Side-chain replacements in a nanobody against LolA

The target is the outer membrane lipoprotein carrier protein LolA from Synechococcales: MSRALRASLVSLLLGSALALPLSGRAVTQAPFDLSERLETALNQSEGNVAALKSLFTPEQFAGLEERYRLFSSRFPQLNWSVRPGTATSDGRSTMQISVSGRRQQDGLSYSFYANQRLAVTTDSGLITNQEILSDQSVMTTAKESLPISLLIPDSVLTGSRYDVDVVVDKPLGDALLAGGLIALTPEQVLGQESPDIQLQPLGGGGLFKSVQAPFQPGIQTWAALLVHPEGVVSVSKQVRVVDDKRQLQP

The starting nanobody and first template, numbered sequentially rather than by an antibody scheme, is: QVQLQESGGGLVQAGGSLRLSCAASGRTDSLAIVGWFRQAPGKEREFVATIIRIGDITYYTDSVKGRFTISRDNAKNTVYLQMNSLKPDDTAVYYCAAGVKVSPFLFSRSAYDYWGQGTQVTVSS

Co-folded model of the target and the binder:
Amino acid sequence: MSRALRASLVSLLLGSALALPLSGRAVTQAPFDLSERLETALNQSEGNVAALKSLFTPEQFAGLEERYRLFSSRFPQLNWSVRPGTATSDGRSTMQISVSGRRQQDGLSYSFYANQRLAVTTDSGLITNQEILSDQSVMTTAKESLPISLLIPDSVLTGSRYDVDVVVDKPLGDALLAGGLIALTPEQVLGQESPDIQLQPLGGGGLFKSVQAPFQPGIQTWAALLVHPEGVVSVSKQVRVVDDKRQLQP
Amino acid sequence: QVQLQESGGGLVQAGGSLRLSCAASGRTDSLAIVGWFRQAPGKEREFVATIIRIGDITYYTDSVKGRFTISRDNAKNTVYLQMNSLKPDDTAVYYCAAGVKVSPFLFSRSAYDYWGQGTQVTVSS
């Protein structure tokens, strides 16, 4: 049952429906009330999902209860923050969702931080559609902060080349660094599995990879593991692959 | 597929030294990480030290840092734990553990696939 020790490297909320144009509607920010209600529901005790469920249609809530309960059981001291964001160019409201957590097990301290920009459509105060516009997470077992810069774009055009860079911001001196980077399958993302990442020594203070985006729109998710004498860092990052320049800055 | 055998335990006076050995046999080329845990009577098994094959990167729990040194002899498929300045609180059964991949949970027992039988270390005052 070691799954209880593994933090999810995957988005906590999934959206898949296409947005429709919104004519004559306010488009500047998500309703303040919805963000506040979602934050309150997310911060309630483990296993009490009634408030969270009440914010979504059944279709949009599918699978979220299981993921939320599993994640909450892994990190008994979570702190969720939800704030209204800037509307998308196609008029959808957004929310900025972040979570931090700590866990002590076997004499170890694990720290987790994730953030997500979520586009939503609402009807009568319920979320009827959602799309994850950006998502990233960091988990560390370091006793001290190990500063990392995650230089990976939120969105790229189909077929384009882009950089996937994970940089340790602390001078290494004589310390050795090892790491690895892998693209996750959709099954790995949904299953919240720790990927099998092949490690190699790193002489340049990070992971640096140039990749070509798929030729079809979709999602690429990257997972990285960095191993340093001061700690281990695991990161995940979503990249949206889009076929329209206007979608690069939703 | 991998067997681990610890040796080198025993009785030692406080301030003394011991070197533990963990000899690996079987499909040892599949191992990415080898470490040591210990269990004192009435306590949970706890992390002591680990070494990652790639780059020989090492980690230590705070209570042993500066006193214990983990090292690897690749030619002998053996990992050592040199324990100096031993204290009575170091008294425990020491277990060698090995894993086929490196996990962000590398300080946890769950990150290790293979375990030895343990060797007793007793530090007298």

The structures and binding effects described here, however plausible, are computed predictions and not measurements.

The first design sets Tyr59→Arg, in the binder's CDR2, against the template, and the predicted advantage goes to the template. Tyr59 hydrogen-bonds to the backbone of target His228 and Gly231 and rests against Gly231 and Val232. Arginine trades those bonds for one to the backbone of target Pro229 and a salt bridge with Glu144, while CDR3 picks up contacts elsewhere. A flexible, charged side chain seems a poor exchange for the ring and its bonds, and Tyr59 stays.

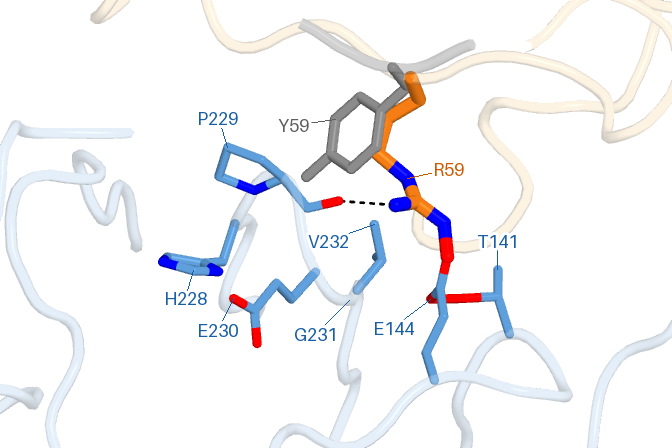
Tyr59→Arg, with the old side chain in gray, the new one in orange, and target residues including Glu144, His228 and Pro229 in blue. Here and below, any dashes link polar atoms that lie close in one sampled model; the text follows the consensus of the predictions, so the two can differ.

At first look, Tyr59→Asn seems neutral for predicted binding. Asparagine keeps the hydrogen bond to the backbone of target His228, and it bonds to and touches Pro229 in place of the contacts with Gly231 and Val232. A small amide can apparently stand in for the ring when it still engages this stretch of backbone. With nothing gained, the template is unchanged.

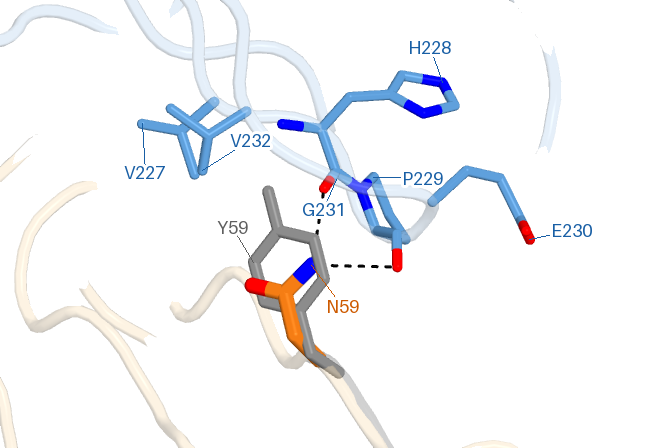
Tyr59→Asn beside the target segment from Val227 to Val232.

Carrying Leu106→His in CDR3, the nanobody is predicted to be a weaker binder than the template. Both side chains lie against target Val232, but the polar imidazole is probably a poorer partner for valine's methyl groups. Binder Tyr59 also loses its bond to target His228, and new backbone hydrogen bonds from binder Arg109 and Ser110 do not appear to compensate. Leu106 is retained.

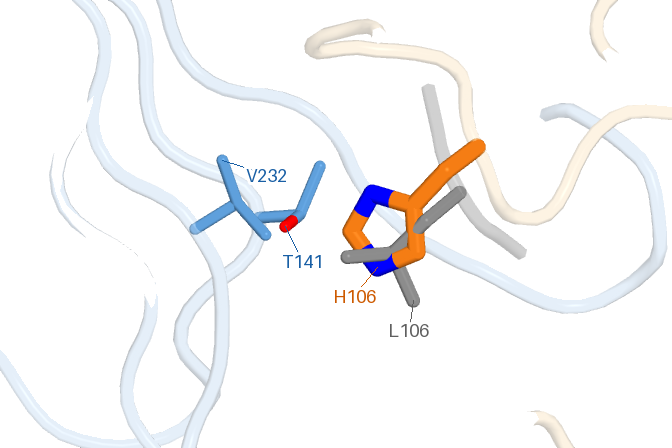
Leu106→His with target Thr141 and Val232.

With Tyr59→Trp in place, computed binding stays about level. The larger indole lies along target Val227, His228, Pro229 and Glu230, and the residue hydrogen-bonds to the backbone of His228 and Pro229. Tyrosine, asparagine and tryptophan all bond to target His228 and fare alike, whereas arginine does not and fares worse. This suggests that the bond matters more than side-chain size. The template keeps its tyrosine.

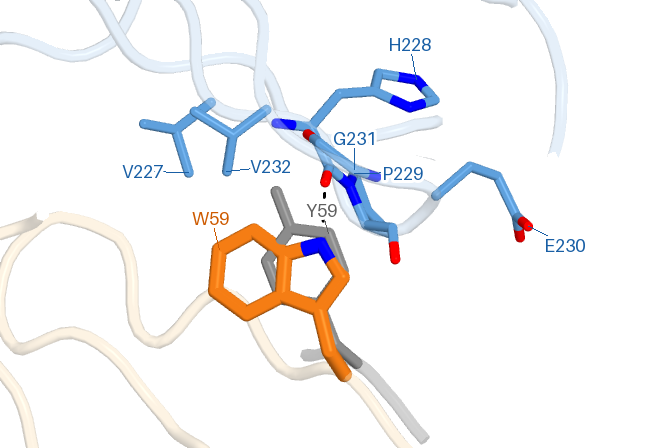
Tyr59→Trp with target residues including Val227, His228, Pro229 and Glu230.

After Ile54→Leu in CDR2 and Ser110→Lys in CDR3, the nanobody is expected to bind more loosely. Binder residue 54 moves from target Gln200 and Pro201 to Ala178 and Leu199, showing how a change of branching alone can redirect a nonpolar side chain. Binder Ser110 touches target Leu5, whereas the lysine finds no lasting partner. Either replacement could be responsible for the loss, and neither is kept.

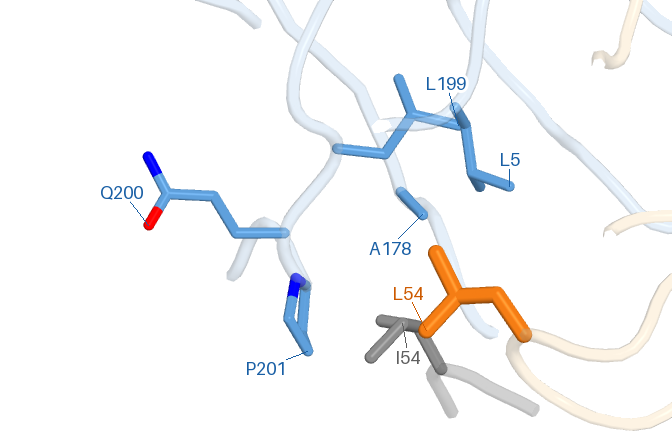
Ile54→Leu with target Ala178, Leu199, Gln200 and Pro201.

The modelled outcome of Tyr59→Val together with Lys101→Tyr, in CDR3, is a greatly destabilized complex. In the template, Tyr59 bonds to the target backbone and Lys101 lies against target Asp196. The variant cannot be placed reliably on the target, so its contacts are unknown. Valine's side chain cannot form hydrogen bonds, which may contribute, but its effect cannot be separated from the removal of a lysine next to an acidic residue. Both replacements are dropped.

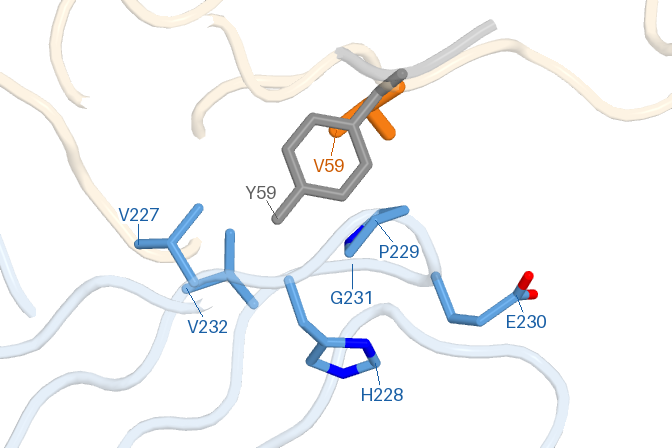
Tyr59→Val with target residues including His228, Gly231 and Val232.

When Phe105→Arg in CDR3 is compared with the template, the prediction favors the template by a wide margin. The binder's phenyl ring sits against target Tyr110 and Met139, an aromatic and a sulfur-containing side chain that both suit a nonpolar neighbor. No dependable bound arrangement emerges for the arginine variant. The likely difficulty is the cost of taking a charged group out of water and onto this patch. Phe105 remains.

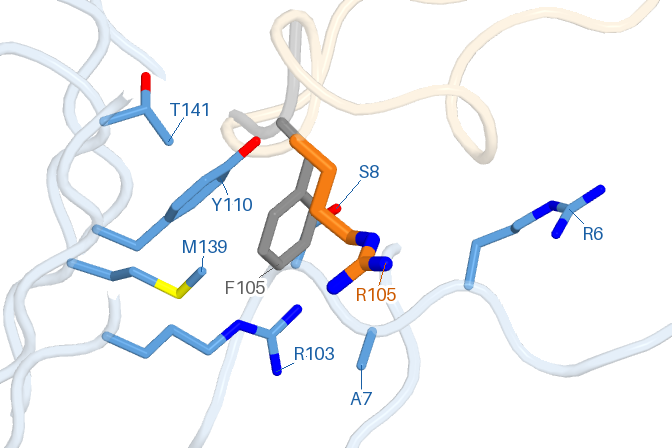
Phe105→Arg with target residues including Arg103, Tyr110 and Met139.

On a first assessment, Pro104→Asn in CDR3 seems to help predicted binding. Proline fits against target Met139, Leu225 and Ser234 without hydrogen bonding. Asparagine still touches Met139 and forms hydrogen bonds to the backbone of target Met139 and Val232 and to Thr141 and Ser234, while its own backbone also bonds to Thr141. In this setting the polar network plausibly outweighs the lost contact with Leu225. The Asn104 design becomes the template.

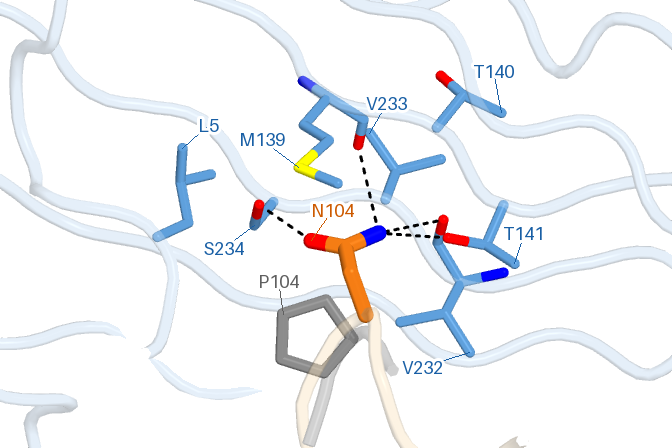
Pro104→Asn with target Met139, Thr141, Val232 and Ser234.

Carrying Leu106→Tyr and Ser110→Asp, both in CDR3, the nanobody is probably a stronger binder than the template, according to the prediction. Tyrosine preserves the leucine's contact with target Val232 and extends to Thr141. Binder Ser110 has no stable contact in this template, whereas aspartate lies against target Ser2 and Arg6, where its negative charge may suit the arginine. Elsewhere, binder Phe107 gains target Gln105 and binder Ile57 loses target Pro229. The improvement belongs to the pair, and both replacements join Asn104 in the template.

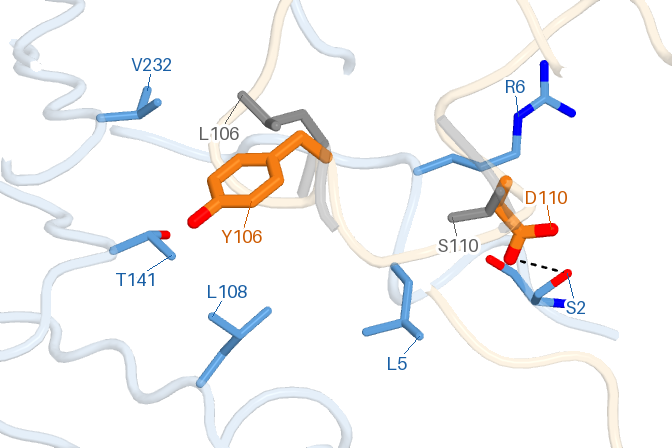
Leu106→Tyr and Ser110→Asp with target Ser2, Arg6, Thr141 and Val232.

With Phe107→Leu in place in CDR3, predicted binding falls sharply. The phenylalanine spans target Gln105, Leu108, Tyr110 and Thr141, but leucine reaches only Leu108. The disturbance spreads to binder Tyr59, which loses its bonds to target His228 and Gly231 and its contact with Val232, although the binder's framework makes new contacts with target Asp106. The broad ring seems to help seat the whole nanobody, a role that hydrophobicity alone does not fill. Phe107 is kept.

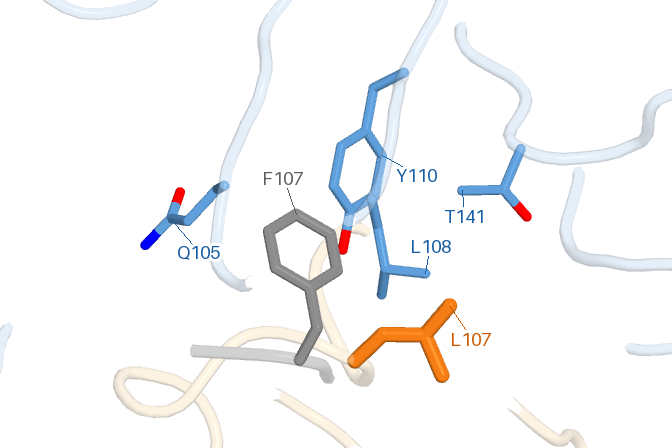
Phe107→Leu with target Gln105, Leu108, Tyr110 and Thr141.

After Ile52→Met in CDR2 and Asn104→Ser, the nanobody is expected to bind far more loosely. Methionine touches target Val227 just as isoleucine does. Serine, however, loses the asparagine's hydrogen bonds and only grazes target Ala7, Ser194 and Leu225. The nanobody shifts on the target, and its Tyr59 no longer bonds to target His228 or Gly231. The contacts point toward position 104, though the methionine cannot be cleared of a share. The template stands.

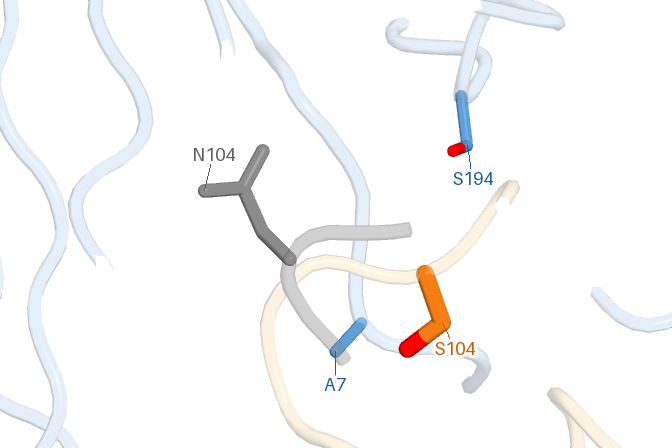
Asn104→Ser with target Ala7 and Ser194, the earlier binder superimposed on the new placement.

The computed outcome of Ile54→Met with Tyr106→His is a much less stable complex. Methionine meets the same target residues as isoleucine, namely Ala178, Leu199, Gln200 and Pro201. Histidine holds on to target Val232 but gives up Thr141, and its neighbors suffer too: binder Asn104 loses its bond to target Val232, and binder Phe107 leaves target Gln105 and Tyr110. Since histidine at 106 is also unfavorable on its own in the starting sequence, it is the likelier cause, though this design does not isolate it. Neither replacement is adopted.

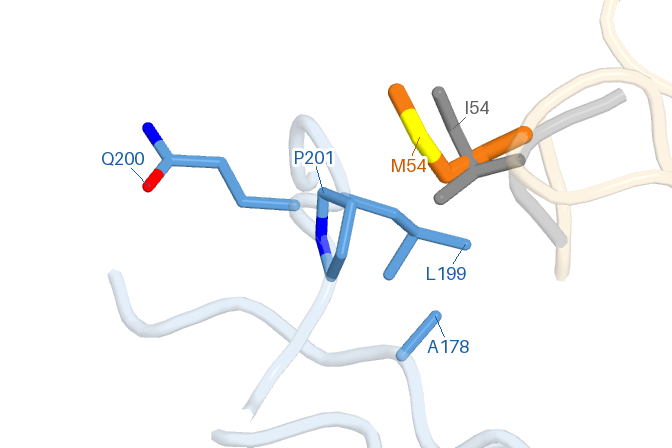
Ile54→Met with target Ala178, Leu199, Gln200 and Pro201.

Setting Tyr59→Ile and the CDR3 replacement Ser103→Arg against the template gives a large predicted advantage to the template. The variant has no trustworthy placement from which to read contacts. Isoleucine, like valine, cannot reproduce the tyrosine's side-chain hydrogen bonds. Binder Ser103 only brushes target Ser194 and Val232, yet there may be too little room there for arginine. Either explanation is possible, and both replacements are discarded.

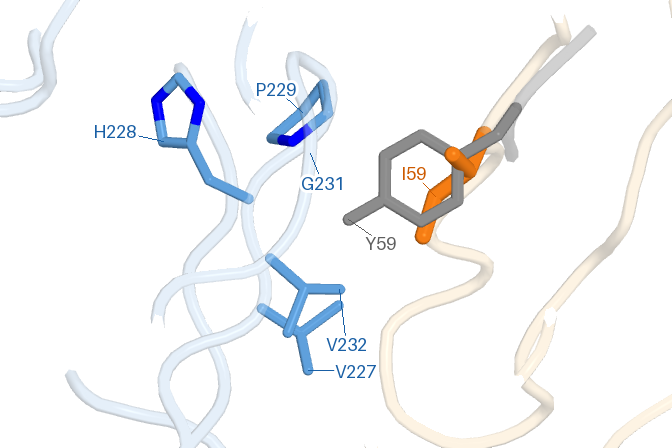
Tyr59→Ile with target Val227, His228, Pro229, Gly231 and Val232.

A look at Asn104→Pro, which restores the starting residue, suggests that it helps predicted binding. The asparagine's hydrogen bonds disappear, and proline nestles against target Ser8, Met139, Leu225 and Ser234. This reverses the earlier preference, and the contacts do not clearly explain why. The binder now carries Tyr106 and Asp110, so perhaps proline's rigid backbone suits the altered loop better. A preference found in one sequence need not survive changes nearby. Pro104 enters the template.

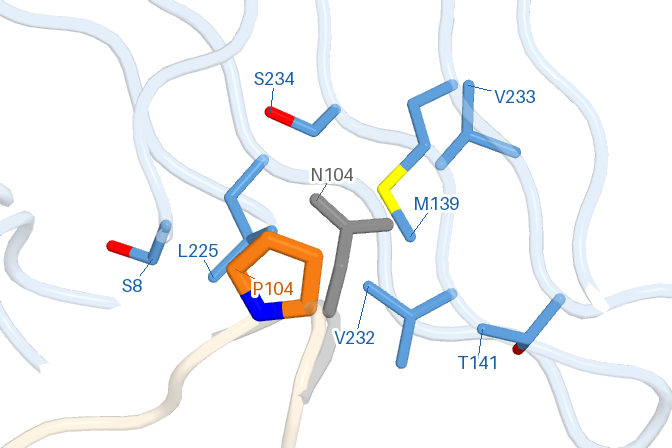
Asn104→Pro with target Ser8, Met139, Leu225 and Ser234.

Carrying Ile57→Trp in CDR2 and Phe105→Trp, the nanobody is predicted to bind more weakly than the template. At 57, tryptophan keeps target Leu176 and Val227 and adds Pro229. At 105, it keeps target Met139, leaves Ala7, bonds to the backbone of Ser8 and reaches Arg74, Phe75 and Tyr110. Binder Pro104 meanwhile loses target Leu225. The wider contacts do not account for the decline, although the bulky rings may displace the loop from its best fit. Both are rejected.

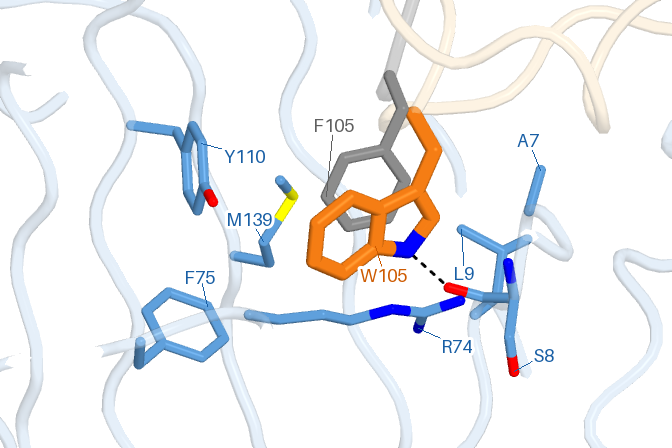
Phe105→Trp with target Ser8, Arg74, Phe75, Tyr110 and Met139.

With Tyr106→Ile in place, modelled binding falls steeply. In this template the tyrosine lies against target Thr141 and Val232 and also hydrogen-bonds to Thr141. Isoleucine retains only Val232, and in CDR2 binder Ile54 loses target Gln200 while Ile57 loses target Leu176. This single replacement indicates that the tyrosine matters in itself, probably because it offers a nonpolar face to the valine and a hydrogen bond to the threonine. Tyr106 stays.

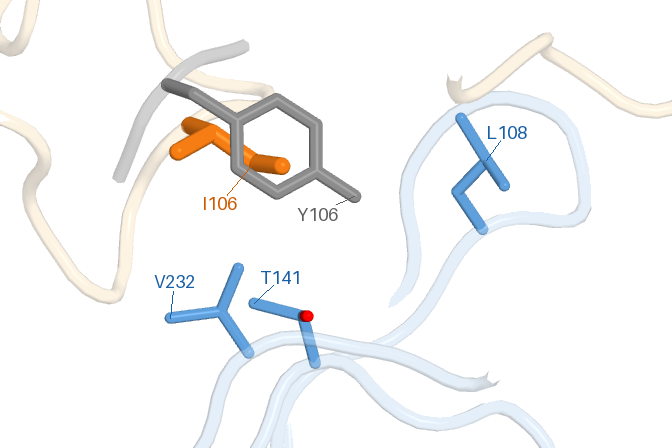
Tyr106→Ile with target Leu108, Thr141 and Val232.

The best design overall differs from the start only by Leu106→Tyr and Ser110→Asp. It is predicted to bind far better, and its interface is modelled with confidence. Its sequence is: QVQLQESGGGLVQAGGSLRLSCAASGRTDSLAIVGWFRQAPGKEREFVATIIRIGDITYYTDSVKGRFTISRDNAKNTVYLQMNSLKPDDTAVYYCAAGVKVSPFYFSRDAYDYWGQGTQVTVSS

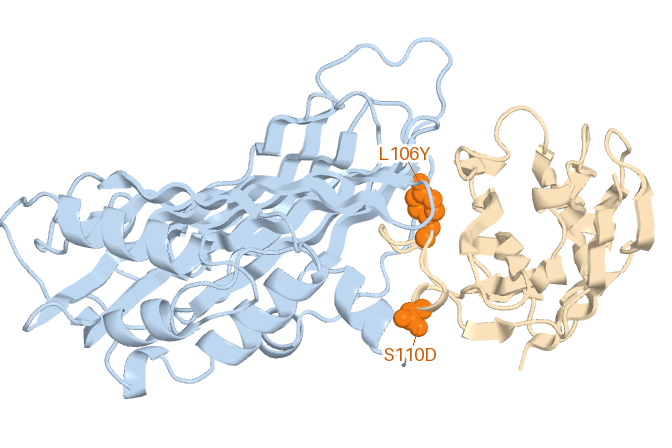
The whole final complex, with the target in pale blue, the binder in pale orange, and binder Tyr106 and Asp110 as orange spheres.

Against this target, the predictions favor a run of aromatic residues in the binder's CDR3: Phe105 against target Met139, Tyr106 across target Thr141 and Val232, and Phe107 against target Leu108 and Tyr110. Binder Asp110 accompanies the gain, but its separate contribution is untested. Position 104 can use either asparagine's hydrogen bonds or proline's close fit, with proline preferred once Tyr106 and Asp110 are present.

In CDR2, the predictions favor an uncharged residue at 59 that bonds to the backbone of target His228, whether tyrosine, asparagine or tryptophan. Binder Ile52, Ile54 and Ile57 cover the largely nonpolar surface around target Leu176, Leu199 and Val227, and no design that replaces one of them improves on its template. The predictions argue against arginine at 59 or 105, histidine or isoleucine at 106, leucine at 107, and tryptophan at 57 and 105 together. They reward side chains matched in shape and polarity to their patch of the target more than added bulk.